Client: An arginine on one helix of my target, a DNA-binding domain of the excisionase family, meets both chains of my antibody Fv.

The target: MDEKLLYRVSDVAACLSLSRTKVYELVRSGTLPSVRIGSTRRVRGADLAAYVDSLERVSAEVLAEAVVAR

The starting Fv: VH: QVQLQESGPGLVKPSETLSVTCTVSGGSIFAPNHDAGWIRQPPGKGLEWIGSINSFGFTLYNPSLKSRVTISVDTSKNQFSLKLSSVTAADTAVYYCARQYEPEDEDWSKMDSILIDHWGQGTLVTVSS VL: DIQMTQSPSTLSASVGDSVTITCRASQSISDYLAWYQQKPGKAPKLLIYKASTLQSGVPSRFSGSGSGTEFTLTISSLQPDDFATYYCQQDYDNSFTFGQGTKLEIK

Consultant: That is Arg20, numbering sequentially along each chain. The site also includes Arg8 in a loop and a stretch of strands from Val35 to Arg42. All structures here, and all judgments about binding, are computed rather than measured.

Client: Heavy-chain Asn33 hydrogen-bonds to target Arg8 and Arg42, and heavy-chain Met111 lies against target Arg20, Thr21 and Tyr24. If you tried N33E + M111E, what would you anticipate?

Consultant: A large predicted decline, with no reliable pose. Putting a charge where methionine packs may be costly, but either substitution could be responsible.

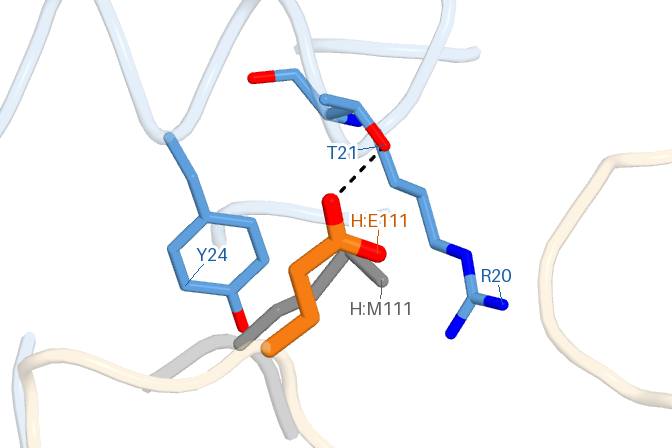
Heavy-chain M111E by target Arg20, Thr21 and Tyr24, with the old side chain gray, the new one orange and target residues blue. In every panel, a dashed line is a polar contact in that particular model; the text goes by what most predictions agree on, which may be fewer bonds.

Client: Heavy-chain Glu102 forms a salt bridge with target Arg8 and a hydrogen bond with Ser10; light-chain Tyr92 rests on target Thr21. Say what E102Q + Y92N does.

Consultant: It greatly loosens the predicted interaction. Gln102 keeps the hydrogen bond but cannot form the salt bridge, and Asn92 only grazes the target. Both losses could contribute.

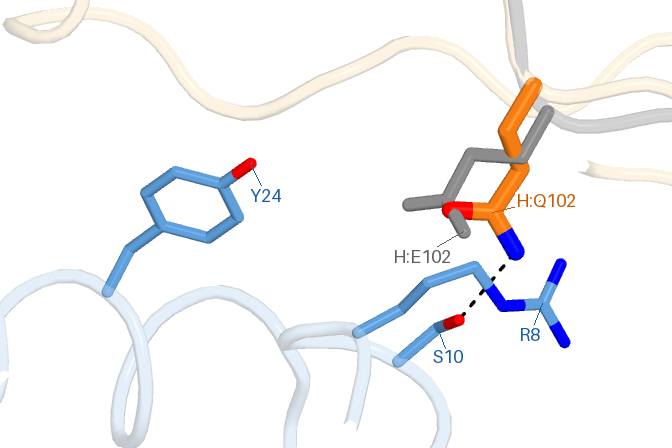
Heavy-chain E102Q with target Arg8, Ser10 and Tyr24.

Client: Heavy-chain Ser55 brushes target Lys4, while its neighbor Phe56 covers target Lys4, Tyr7 and Asp11. Is S55G + F56Y likely to strengthen binding?

Consultant: No, it is predicted to be neutral. Gly55 makes no lasting contact. Tyr56 keeps the packing and hydrogen-bonds to the target's Leu6 backbone, with no evident net gain.

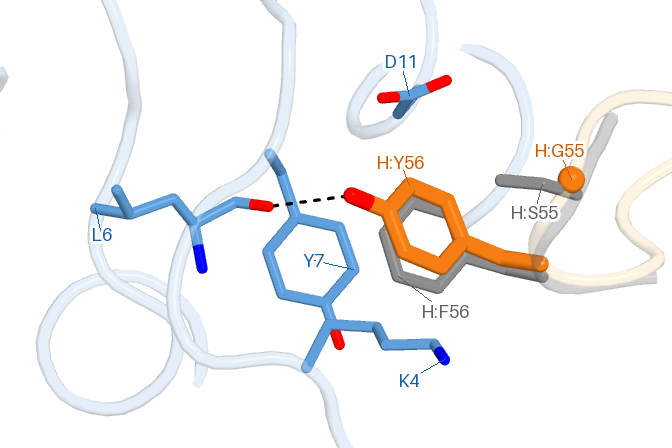
Heavy-chain S55G + F56Y with target Lys4, Leu6, Tyr7 and Asp11.

Client: Heavy-chain Asp112 bonds through its backbone to target Arg20. What would you expect from D112N?

Consultant: A predicted improvement, making this the running best. Asn112 has backbone hydrogen bonds to both Arg20 and Tyr24, although heavy-chain Glu104 loses one to target Thr40. The neutral amide may help the loop settle against the helix.

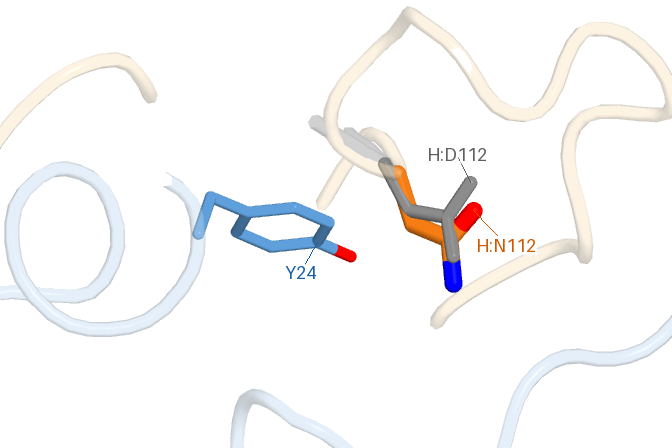
Heavy-chain D112N beside target Tyr24.

Client: On that design, heavy-chain Asn33 bonds to target Arg42, and Phe56 has its original contacts. What does heavy-chain N33L + F56L do?

Consultant: It loosens the modelled interaction. Leu56 preserves the packing, but Leu33 has no polar side chain to bond with Arg42, which is the likelier cost.

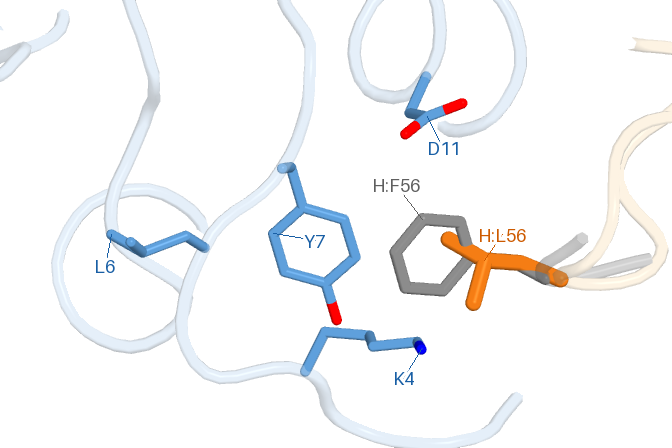
Heavy-chain F56L with target Lys4, Leu6, Tyr7 and Asp11.

Client: Heavy-chain Asp35 makes a salt bridge to target Arg8, yet sits near the like-charged Asp11. Is D35W + F56L, again replacing that phenylalanine, likely to help?

Consultant: No, predicted binding is much weaker. Trp35 meets target Ser10 instead, Leu56 loses Asp11, and neighboring contacts rearrange. Exchanging a salt bridge for a bulky ring probably disturbs the region.

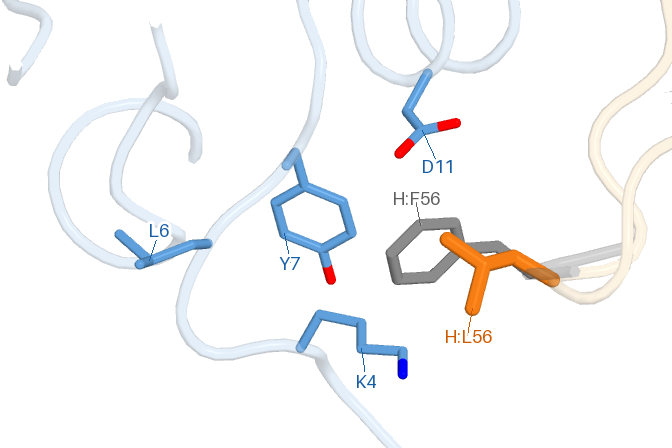
Heavy-chain F56L near target Lys4, Tyr7 and Asp11.

Client: Heavy-chain Ser109 has a backbone hydrogen bond to target Arg28. What would you anticipate from heavy-chain D35N + S109G, which also alters Arg8's partner?

Consultant: A predicted decline. Gly109 retains its bond, while Asn35 offers Arg8 only a hydrogen bond. The missing charge may matter, though glycine could also make the loop more flexible.

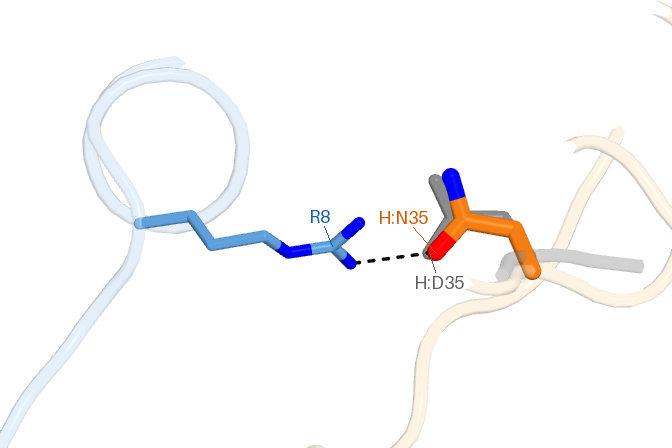
Heavy-chain D35N beside target Arg8.

Client: Return to heavy-chain Glu102, on target Arg8 and Ser10, and light-chain Tyr92, on target Thr21. Say what E102G + Y92L does.

Consultant: It sharply weakens predicted binding, and no dependable pose emerges. Glycine removes the acid altogether, a plausible cause, but this pair cannot separate the two positions.

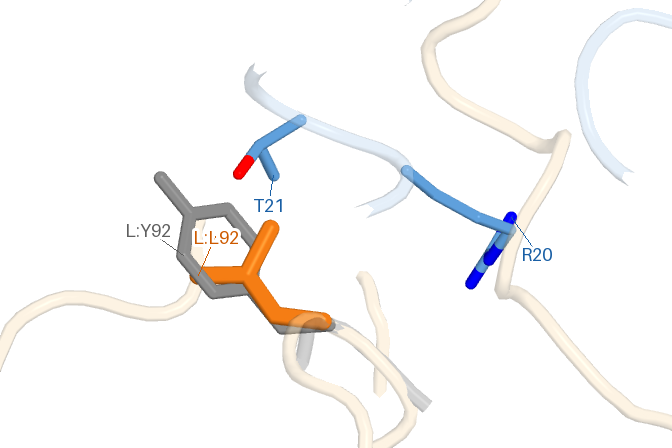
Light-chain Y92L by target Arg20 and Thr21, with the variant laid onto the earlier design's pose.

Client: Heavy-chain Glu104 touches target Thr40 and pairs with Arg42. Heavy-chain Trp108 spreads across target Arg36, Ser39, Thr40 and Arg41, bonding to Ser39's backbone. Is E104Y + W108Q likely to strengthen binding?

Consultant: No, the prediction is far weaker binding. Tyr104 keeps only Thr40; Gln108 touches Arg36 and makes a backbone bond with Arg41. A salt bridge and a broad aromatic surface disappear together, so their shares are unknown.

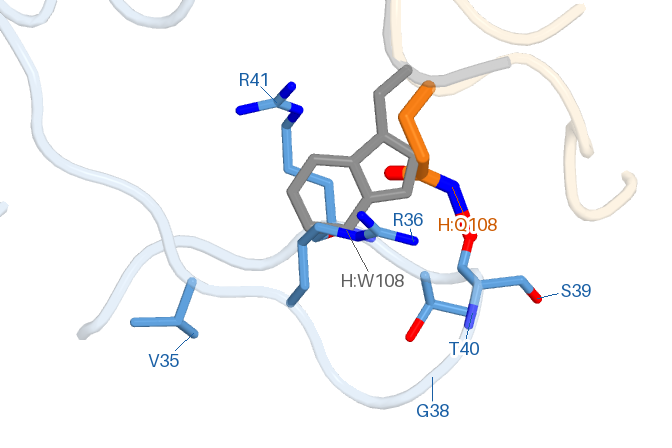
Heavy-chain W108Q with target Arg36, Ser39, Thr40 and Arg41.

Client: What if you tried heavy-chain D35L alone, replacing the aspartate paired with target Arg8?

Consultant: A large predicted decline, without a trustworthy pose. This isolates position 35. Taken with the tryptophan and asparagine variants, it suggests that pairing with Arg8 outweighs any repulsion from Asp11.

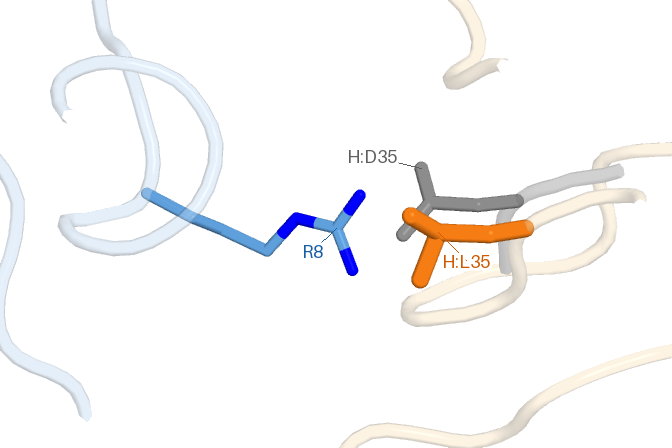
Heavy-chain D35L beside target Arg8.

Client: And what does heavy-chain F56L do by itself, where the ring covers target Lys4, Tyr7 and Asp11?

Consultant: Nothing notable; the predicted interaction holds. Leucine reaches all three, so a ring seems unnecessary. That points to N33L and D35W as the costly substitutions in the earlier pairs.

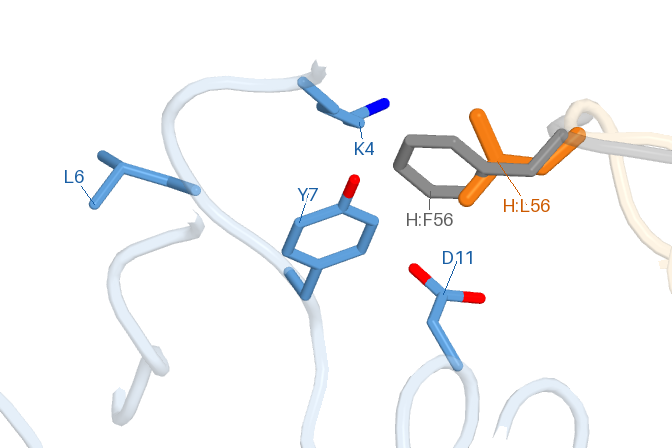
Heavy-chain F56L against target Lys4, Leu6, Tyr7 and Asp11.

Client: Heavy-chain His34 only skims target Arg8. Is heavy-chain H34W + F56K, changing that same packing ring, likely to help?

Consultant: No, it probably weakens modelled binding. Trp34 remains marginal, while Lys56 touches target Tyr7 and Asp11 and bonds to the backbones of Glu3 and Leu6. These contacts don't explain the decline.

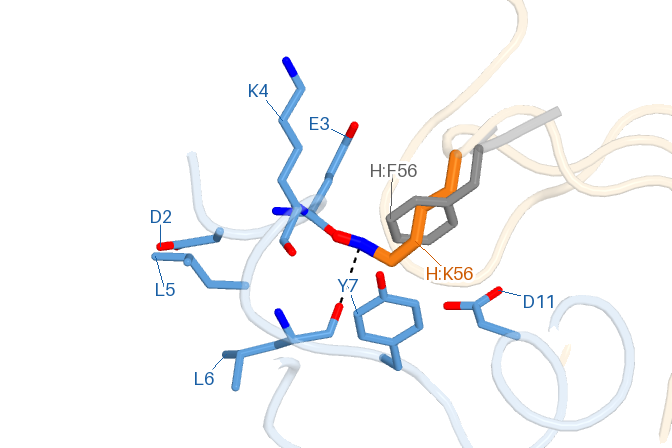
Heavy-chain F56K with target Glu3, Leu6, Tyr7 and Asp11.

Client: Heavy-chain Leu60 has no stable target contact, and heavy-chain Asp105 just grazes target Ser39. What would you anticipate from L60V + D105E?

Consultant: A predicted improvement, and both substitutions enter the running best. Val60 packs against target Ala14, while Glu105 stays peripheral. The compact, branched valine may suit that small hydrophobic spot, though neither change is isolated.

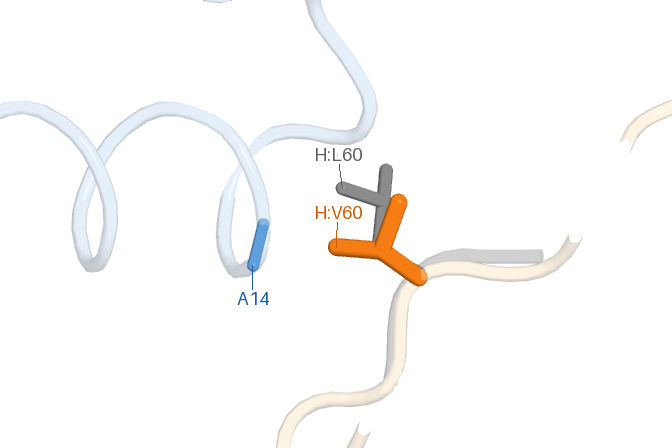
Heavy-chain L60V beside target Ala14.

Client: Say what heavy-chain E105Y + light-chain Y92L does, with the glutamate at the fringe of target Ser39 and the tyrosine on Thr21.

Consultant: Predicted binding holds about level. Tyr105 hardly engages, and Leu92 trades Thr21 packing for a backbone bond to target Arg20. Leucine's tolerance here suggests that losing heavy-chain Glu102 drove the decline with E102G + Y92L, although the background differs.

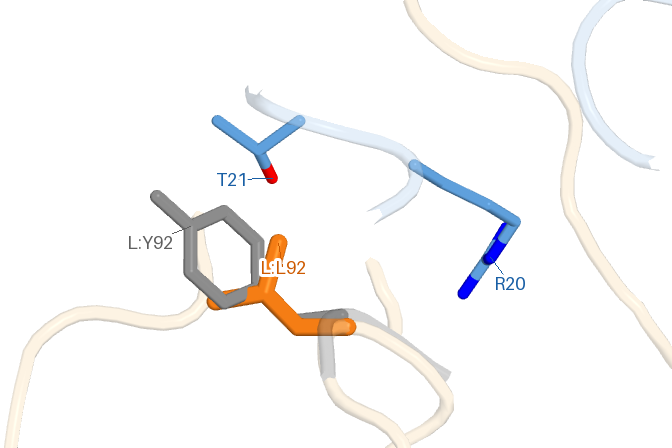
Light-chain Y92L with target Arg20 and Thr21.

Client: Heavy-chain Phe56 still covers target Lys4, Tyr7 and Asp11, and heavy-chain Thr59 brushes target Ala14. Is F56Y + T59A likely to strengthen binding?

Consultant: No, the prediction is neutral. Ala59 makes no persistent contact, and Tyr56 again bonds to the target's Leu6 backbone. That bond may merely replace one with water.

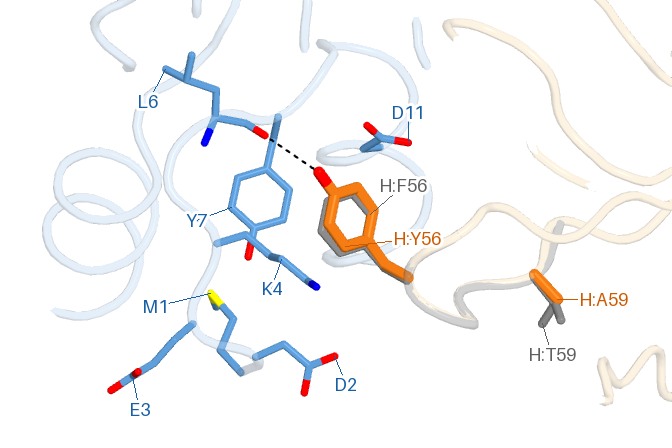
Heavy-chain F56Y + T59A with target Lys4, Leu6, Tyr7 and Asp11.

Client: Heavy-chain Ser55 lightly touches target Met1 and Lys4, and light-chain Asn94 now has no regular partner. What would you expect from S55K + N94R?

Consultant: A predicted improvement, so both join the running best. Arg94 hydrogen-bonds to the target's Leu18 backbone, plausibly thanks to its reach. Lys55 has no steady contact, but nearby Phe56 shifts from target Lys4 to Leu5, and Phe58 gains Tyr7. Either substitution could contribute.

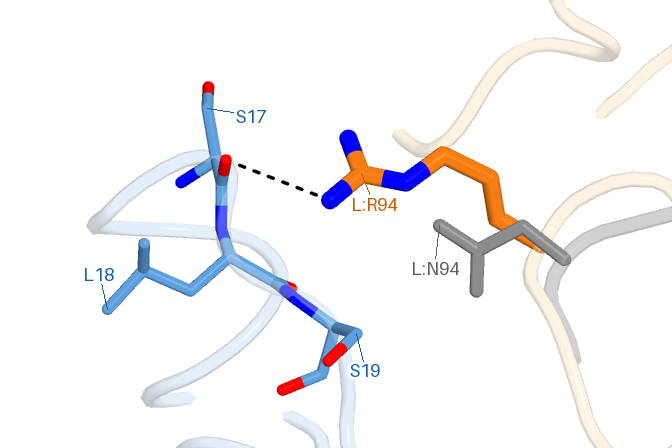
Light-chain N94R with target Ser17, Leu18 and Ser19.

Client: Heavy-chain Phe56 now rests on target Leu5, Tyr7 and Asp11, and heavy-chain Ile114 on target Arg20. Say what F56L + I114Y does.

Consultant: It loosens the predicted interaction. Tyr114 scarcely reaches Arg20, Leu56 misses Leu5, and heavy-chain Phe58 loses Tyr7. F56L was neutral earlier, which casts suspicion on I114Y, but the ring's surroundings have since changed.

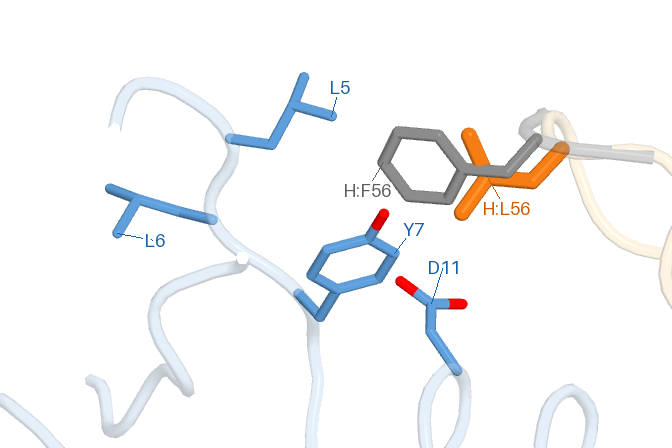
Heavy-chain F56L with target Leu5, Leu6, Tyr7 and Asp11.

Client: Heavy-chain Val60 sits on target Ala14, and heavy-chain Glu102 engages target Arg8 and Ser10. Is V60I + E102D likely to strengthen binding?

Consultant: No, it is predicted to weaken it. Both positions keep their partners, but heavy-chain Trp108 loses its bond to target Ser39. The shorter acid may tug the loop, or isoleucine may fit less well; the cause is unresolved.

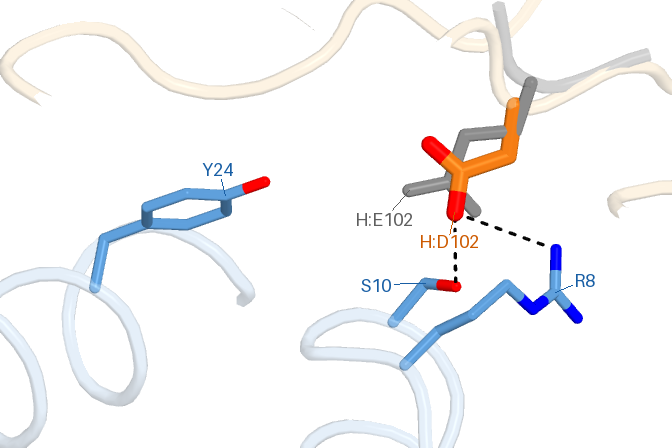
Heavy-chain E102D with target Arg8, Ser10 and Tyr24.

Client: Which design comes out best overall?

Consultant: The one with heavy-chain S55K + L60V + D105E + D112N and light-chain N94R. It has a confidently modelled interface and is predicted to bind far better than the start.

Its sequence: VH: QVQLQESGPGLVKPSETLSVTCTVSGGSIFAPNHDAGWIRQPPGKGLEWIGSINKFGFTVYNPSLKSRVTISVDTSKNQFSLKLSSVTAADTAVYYCARQYEPEEEDWSKMNSILIDHWGQGTLVTVSS VL: DIQMTQSPSTLSASVGDSVTITCRASQSISDYLAWYQQKPGKAPKLLIYKASTLQSGVPSRFSGSGSGTEFTLTISSLQPDDFATYYCQQDYDRSFTFGQGTKLEIK

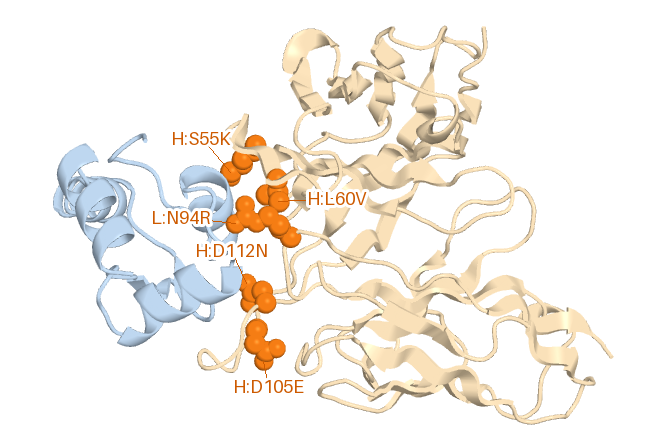
The whole final complex, with the target pale blue, the binder pale orange and side chains that differ from the start as orange spheres.

Client: So what does this target want from a binder?

Consultant: The predictions favor acidic and polar partners for its arginines: heavy-chain Asp35 and Glu102 at Arg8, and heavy-chain Asn33 and Glu104 at Arg42. The evidence is most direct for Asp35.

They also favor keeping broad packing surfaces, with heavy-chain Trp108 across the target's strands and Met111 and Ile114 around Arg20, though these were changed only in pairs. Asparagine is preferred to aspartate at heavy-chain 112. Hydrophobic heavy-chain residues 56, 58 and 60 cover the target's Tyr7 and Ala14 region, with some latitude at 56 and valine favored at 60. Arginine at light-chain 94 can reach the target's Leu18 backbone.

The predictions argue against stripping the acids from Arg8 or giving up packing for polar side chains, and against assuming that an extra hydrogen bond means tighter binding.